# Design review: a nanobody against a TusA-like sulfurtransferase

A cysteine in a short, proline-rich loop is the most distinctive residue of this site. The target is a TusA-like sulfurtransferase from Gammaproteobacteria, a family that relays sulfur on a conserved cysteine. All structures and binding changes here come from computer modelling, and none has been measured.

Target sequence: MIETLTCDAELDARGLNCPLPLLKAKMELNRLASGAVLKVIATDAGSQRDFSTFARLSGHTLLHETAESGTYTYWLRKA

Starting nanobody: QVQLVESGGGLVQAGGSLRLSCAASGFRISDGYIAWYRQAPGKEREWVAAIILLLGVTRYADSVKGRFTISRDNAKNTVYLQMNSLKPEDTAVYYCNVYLEENEIEIVEYWGQGTQVTVSA

In silico complex, binder last:
Amino acid sequence: MIETLTCDAELDARGLNCPLPLLKAKMELNRLASGAVLKVIATDAGSQRDFSTFARLSGHTLLHETAESGTYTYWLRKA
Amino acid sequence: QVQLVESGGGLVQAGGSLRLSCAASGFRISDGYIAWYRQAPGKEREWVAAIILLLGVTRYADSVKGRFTISRDNAKNTVYLQMNSLKPEDTAVYYCNVYLEENEIEIVEYWGQGTQVTVSA
């Protein structure tokens, strides 16, 4: 699915390696109100597993993710 | 004040093993995010391994998977890198790196001074 969701904030984490995409996303989500959506763009292939695990552990919702040509995009809703 | 001190480096023959230590002060490792990097002369610093404590997982660069193991000892506030089946291309200064949240709005990066690992053919 290549559909773009609306978001309240965007984090560009391209070029960053583990663990930076996750840490920056965690900090951005901490600043958002409950129900707000953060879009995260990353290029670290390991981020797919990291964001899946993070959403499960934190209670935030991973609404959607895409993977295209080494670019990975996540939409996370603040719990 | 955050301080990271690496130790355990040395000279070893190819196929040998070393265990590096990174002793932390000024924060608890149980709250931090710890990584190992290495840098060979004339080359860019390269990520090697990390413990992502927020997730309870470890990650490794492809070049070291199956040979290196990152672990921790919370009582000693220390992270280890067990390096097995060492190759000459593993020769580098190894650095411990931590990311801390400051004021809950910034990520600040700290580095140790490094420890030399030399692998002879």

Numbering runs sequentially along each chain rather than following an antibody scheme. Changes are always in the binder, and each variant is compared with the template, the best design up to that point.

On the target, C18 and P19 lead into a helix bearing L20, L22, L23, K26 and M27, while a second helix presents R49, D50, T53 and F54. The starting binder meets the first helix largely through CDR1 and CDR3, and reaches the second through CDR2.

## 1. Y99→L

After Y99→L, the binder is predicted to match the template in affinity. In CDR3, leucine covers the same target residues as tyrosine: P19, L20 and L23. This nonpolar patch appears to need neither the ring nor its hydroxyl. The template keeps Y99.

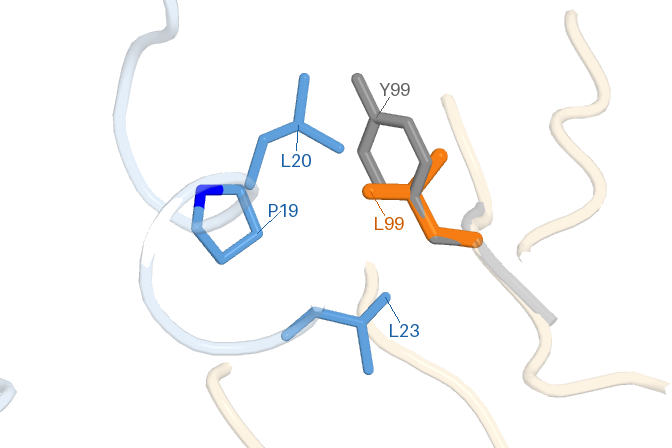
Y99→L beside target P19, L20 and L23, with the old side chain gray, the new one orange and target residues blue. Here and below, any dashes link polar atoms that lie close in one sampled model; some don't hold up in repeat predictions, and the text doesn't count them.

## 2. I52→V

Predicted affinity for I52→V: no real departure from the template. Isoleucine in CDR2 rests against target C18 and P19, whereas the shorter valine only grazes C18 and L22. Binder Y33 picks up C18 and I107 picks up L20, which may offset this and other small losses. I52 stays.

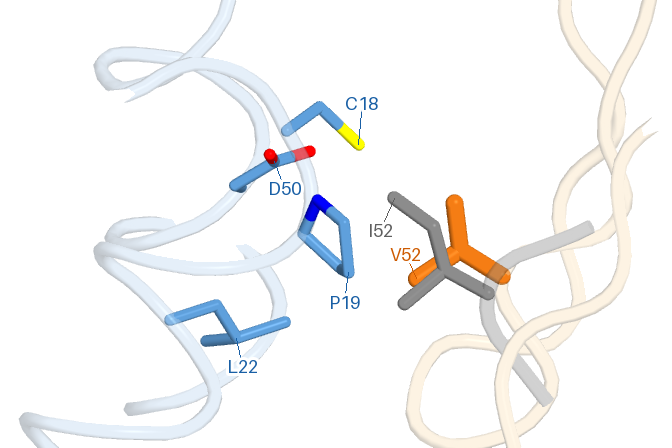
I52→V near target C18, P19, L22 and D50.

## 3. I105→T

Applied to the template, I105→T is predicted to favor binding. Isoleucine in CDR3 merely brushes target M27. Threonine lies against N30 and R31, with a backbone hydrogen bond to R31, and binder E104 gains another to N30. Since these bonds involve backbone, the benefit probably comes from how the loop settles on this polar end of the helix. T105 enters the template.

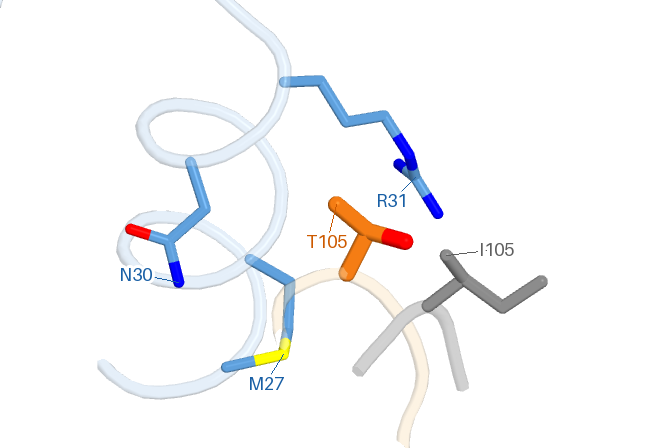
I105→T with target M27, N30 and R31.

## 4. E104→K

After E104→K, the model expects a loss in affinity. The backbone hydrogen bond to target N30 disappears, lysine hardly reaches M27, and neighboring T105 loses its hold on R31. A positive charge near the target's K26 and R31 may push the loop away. E104 is retained.

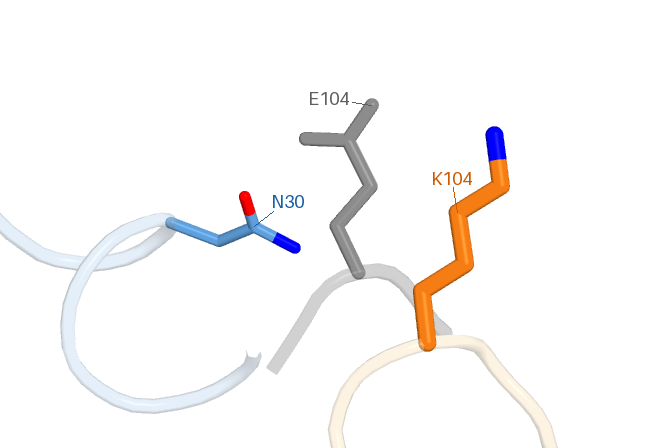
E104→K next to target N30.

## 5. I52→S

Predicted affinity for I52→S: a decline from the template. Isoleucine touches target C18, but serine finds no lasting partner. Framework residue W47 also loses its contact with N17 and its hydrogen bond to the C18 backbone. Given that valine is tolerated, serine is probably too small and polar to support this region. I52 remains.

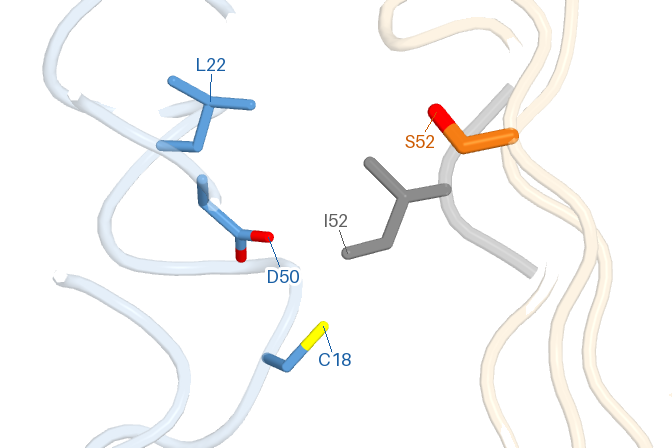
I52→S near target C18, L22 and D50.

## 6. R59→Y

Applied to the template, R59→Y is predicted to disfavor binding. Both side chains lie against target C18 from CDR2, but arginine's salt bridge to D50 becomes a neutral hydrogen bond. New contacts from binder Y33 and I52 do not make up the difference, suggesting that the charge matters. R59 is kept.

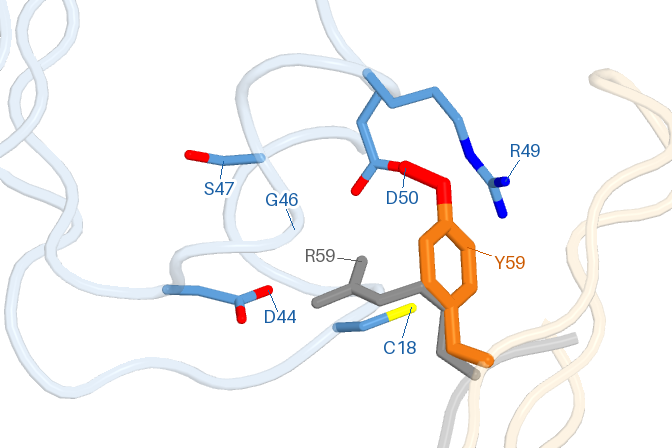
R59→Y among target C18, D44, R49 and D50.

## 7. Y33→W

After Y33→W, the binder is predicted to show a large gain in affinity. In the template, this CDR1 tyrosine touches only target L23, while tryptophan spans P19, L22 and L23. Its broader ring plausibly buries more of the hydrophobic surface where the loop joins the helix. Binder Y37 also gains a hydrogen bond to N17, and E101 reaches L23. W33 is carried forward.

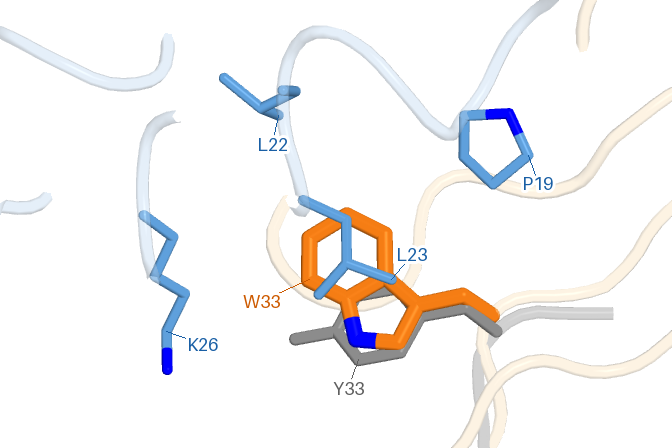
Y33→W against target P19, L22, L23 and K26.

## 8. T105→F

Predicted affinity for T105→F: essentially unchanged. Phenylalanine preserves the contacts with target N30 and R31, including the backbone hydrogen bond. That such different side chains perform alike suggests loop placement matters more here than threonine's hydroxyl. T105 stays.

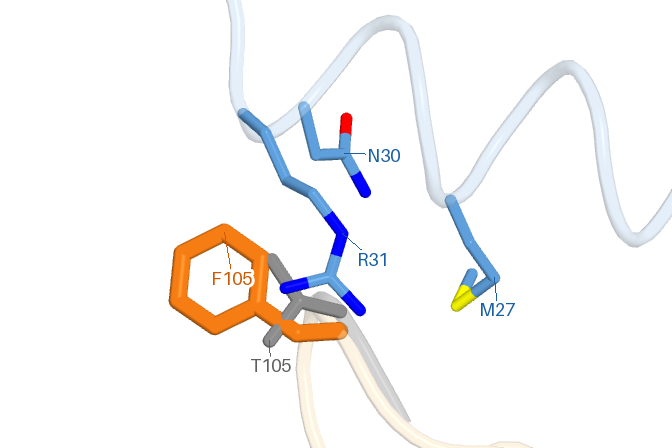
T105→F with target M27, N30 and R31.

## 9. I52→Y/Y99→F/I107→L

Applied together, I52→Y/Y99→F/I107→L are predicted to disfavor binding strongly. F99 still covers target L20 and L23 and adds P19, while L107 keeps L23 and M27. Y52 holds C18 and trades D50 for P19. Around it, binder Y37 and W47 lose N17, and A50 loses C18. Crowding of the cysteine loop by Y52 is plausible, but no change is isolated. None is adopted.

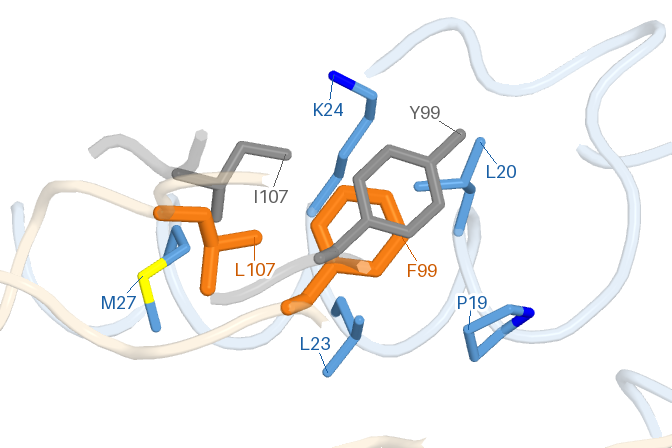
I107→L and Y99→F along target P19, L20, L23, K24 and M27.

## 10. V57→I/Y99→H/I107→A

After V57→I/Y99→H/I107→A, the model expects a gain in affinity. In CDR2, I57 reaches target T53, where valine had no stable contact. H99 preserves L20 and L23, and the smaller A107 gives up L23 but keeps M27. Binder W33 extends to K26, I52 reaches L22, and R59 is no longer close to the like-charged R49. The set may let the binder seat better, though credit cannot be divided. All three changes join the template.

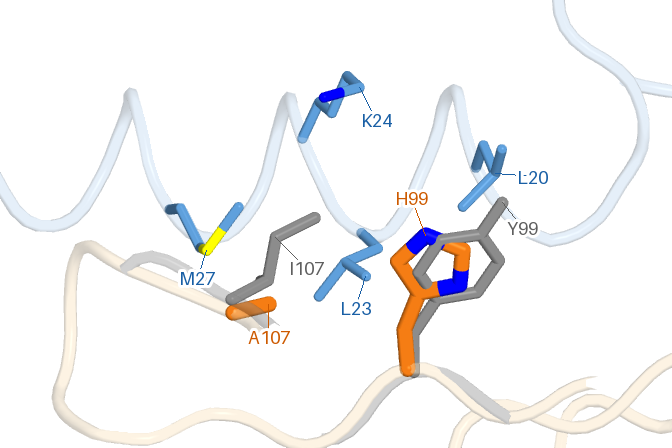
I107→A and Y99→H along target L20, L23, K24 and M27.

## 11. A50→V

Predicted affinity for A50→V: lower than the template's. Alanine in CDR2 sits against target C18. Valine adds P19, but binder I52 loses C18 and L22, so the extra bulk seems to come at a neighbor's expense. A50 is retained.

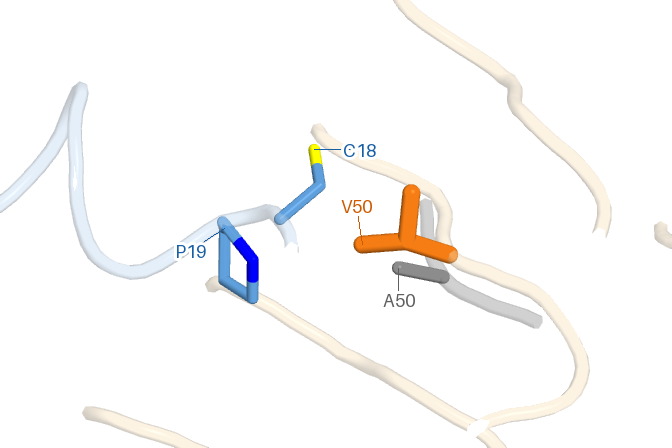
A50→V facing target C18 and P19.

## 12. L55→Y

Applied to the template, L55→Y is predicted to be binding-neutral. Leucine in CDR2 lies between the target's helices, on L22, F54 and L57. Tyrosine keeps F54 and L57 but lets go of L22. Its ring apparently supplies enough nonpolar surface to compensate. L55 stays.

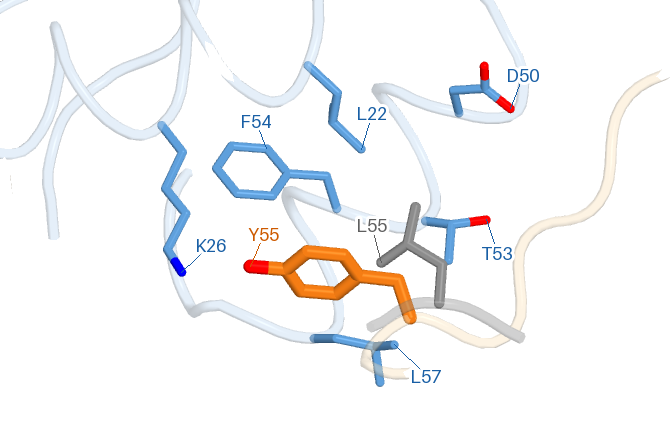
L55→Y near target L22, T53, F54 and L57.

## 13. L55→N

After L55→N, the binder is expected to lose affinity. Asparagine retains target L57 but neither L22 nor F54. It is close to leucine in size, so its polar amide is the likely mismatch with this hydrophobic patch. The template is unchanged.

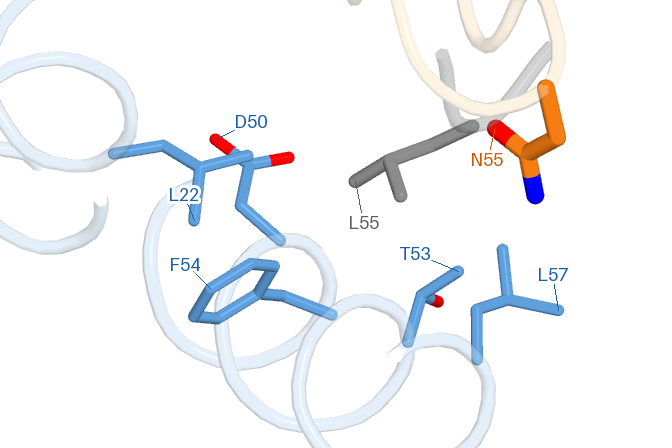
L55→N near target L22, T53, F54 and L57.

## 14. A50→L

Predicted affinity for A50→L: a steep decline. Like valine, leucine touches target P19 as well as C18, and binder I52 loses C18. Now W47 also loses N17 and its hydrogen bond to the C18 backbone. The penalty grows with side-chain size, which points to a tight space where added bulk pries the cysteine loop away. A50 remains.

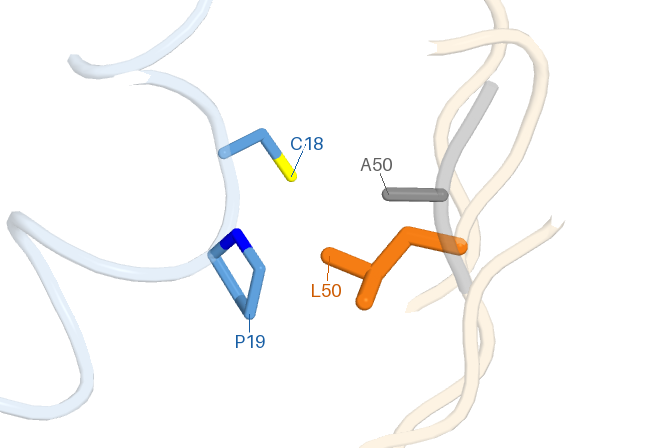
A50→L facing target C18 and P19.

## 15. W33→F/I52→N/T105→W

Applied together, W33→F/I52→N/T105→W are predicted to weaken binding greatly. F33 keeps target P19 and L23 but loses L22 and K26. N52 gives up C18 and P19 and only skims L22 and D50. W105 preserves the backbone hydrogen bond to R31 and adds N30. The thinner hydrophobic coverage at 33 and 52 fits the earlier single changes, although their shares cannot be separated. The set is dropped.

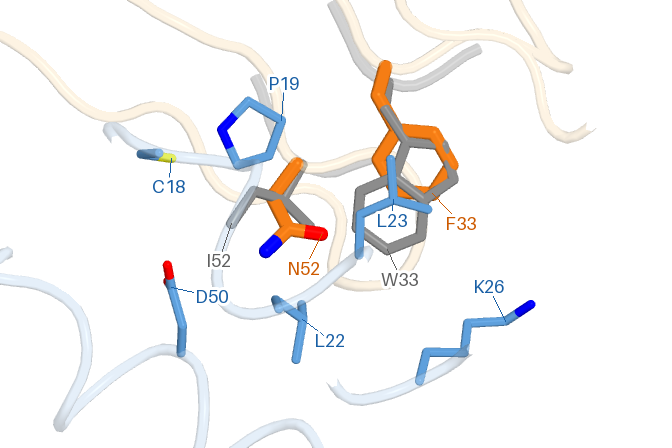
W33→F and I52→N near target C18, P19, L22, L23 and K26.

## 16. L55→I/E101→D/T105→V

After L55→I/E101→D/T105→V, the model predicts a loss in affinity. I55 keeps leucine's partners and adds target D50 and T53, while D101 in CDR3 preserves the salt bridge to K26. V105 loses R31 and its backbone hydrogen bond, and just grazes M27, much as the original isoleucine did. That is a plausible cause, but it is not tested alone. The template stands.

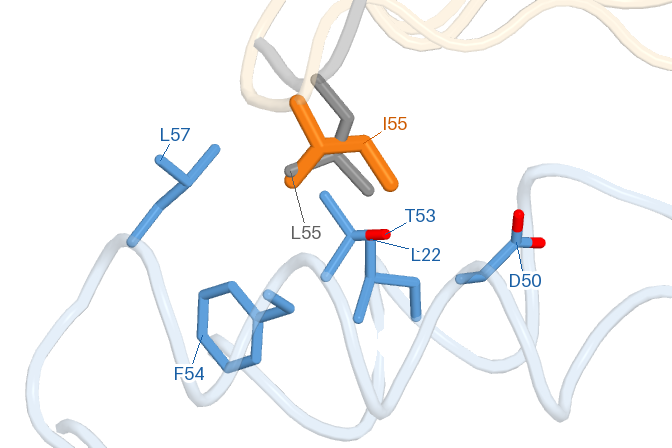
L55→I near target L22, D50, T53, F54 and L57.

## 17. T58→I

Predicted affinity for T58→I: level with the template. Neither side chain at this CDR2 position makes sustained contact with the target. Binder I52 loses C18 and L22 and E101 lies closer against K26, with little net effect. Since I52 loses the same contacts with A50→V, that loss alone may not explain the decline there. T58 stays.

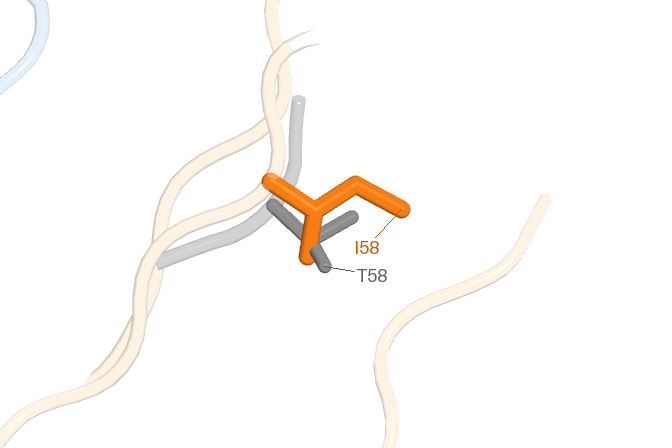
T58→I, with no target residue close enough to draw.

## 18. L55→D

Applied to the template, L55→D is predicted to disfavor binding sharply. The model cannot place this variant reliably, so its contacts are unknown. Aspartate would bring a charge onto the target's hydrophobic L22, F54 and L57, close to the acidic D50, which could explain why it fares worse than asparagine. L55 is kept.

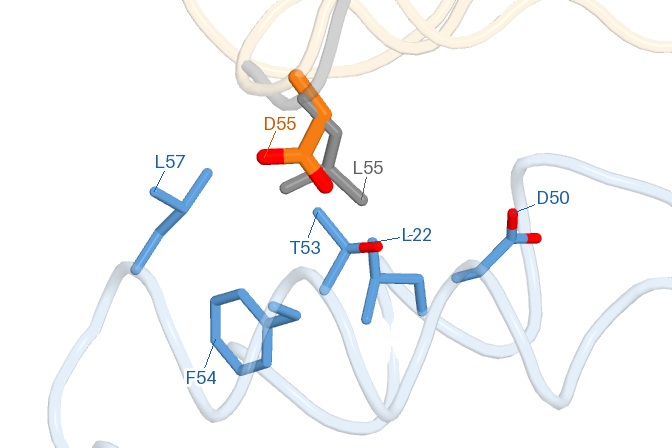
L55→D laid onto the template's pose, near target L22, D50, F54 and L57.

## 19. L54→Y/V57 position I57→W/R59→Q

After L54→Y/I57→W/R59→Q, the binder is expected to lose affinity. Y54 reaches target F54, where leucine only skirted K26 and L57. W57 keeps T53, adds R49 and hydrogen-bonds to D50. Q59 stays on C18 and G46, but a hydrogen bond to D50 replaces arginine's salt bridges to D44 and D50. Losing the charge echoes R59→Y, though the other changes may contribute. None is adopted.

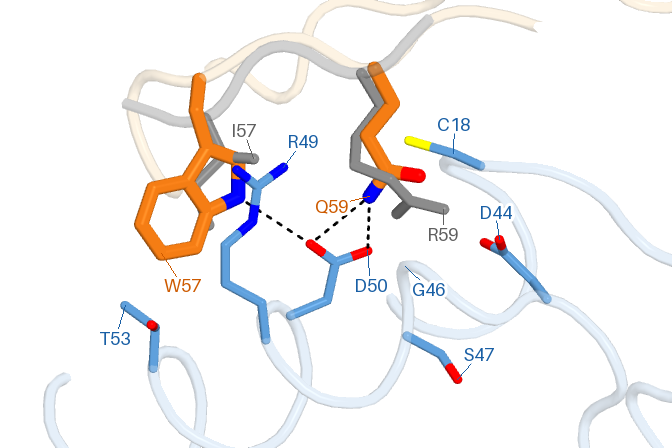
R59→Q and I57→W among target C18, D44, G46, R49, D50 and T53.

## The resulting design

The best design is variant 10, which carries Y33→W/V57→I/Y99→H/I105→T/I107→A. It is predicted to bind far better than the start, and its interface is modelled with confidence.

Final sequence: QVQLVESGGGLVQAGGSLRLSCAASGFRISDGWIAWYRQAPGKEREWVAAIILLLGITRYADSVKGRFTISRDNAKNTVYLQMNSLKPEDTAVYYCNVHLEENETEAVEYWGQGTQVTVSA

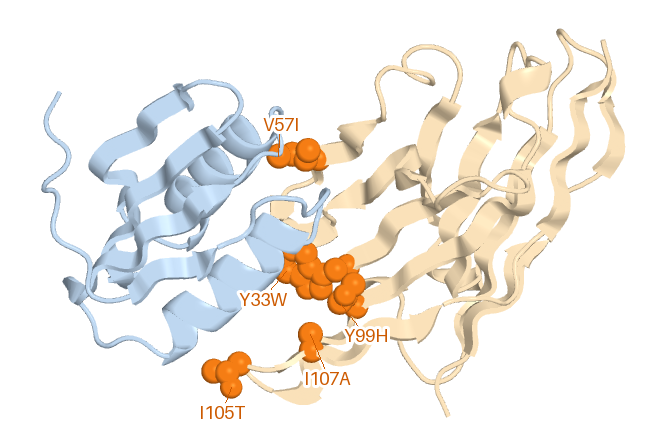
The final complex, with the target pale blue, the binder pale orange and side chains that differ from the start as orange spheres.

## What this target wants

The predictions favor broad hydrophobic cover of target P19, L22 and L23, best supplied by tryptophan at binder position 33. Around target C18 they favor a close fit: W47 bonded to the backbone, a small alanine at 50, and isoleucine or valine at 52. Position 55 needs a sizeable, largely nonpolar side chain, such as leucine or tyrosine, against target F54 and L57.

At the edges, the favored designs pair binder R59 with target D44 and D50, and binder E101 with target K26. They also keep E104 and T105 making backbone hydrogen bonds to target N30 and R31, with phenylalanine an equal alternative at 105. Position 99 tolerates varied side chains over target L20 and L23, and I57, H99 and A107 are supported only as a set.

The predictions argue against added bulk at 50, small polar residues at 52 or 55, loss of the positive charge at 59, and lysine at 104. Extra contacts alone are a poor guide, because several variants gain them locally and are still predicted to bind less well.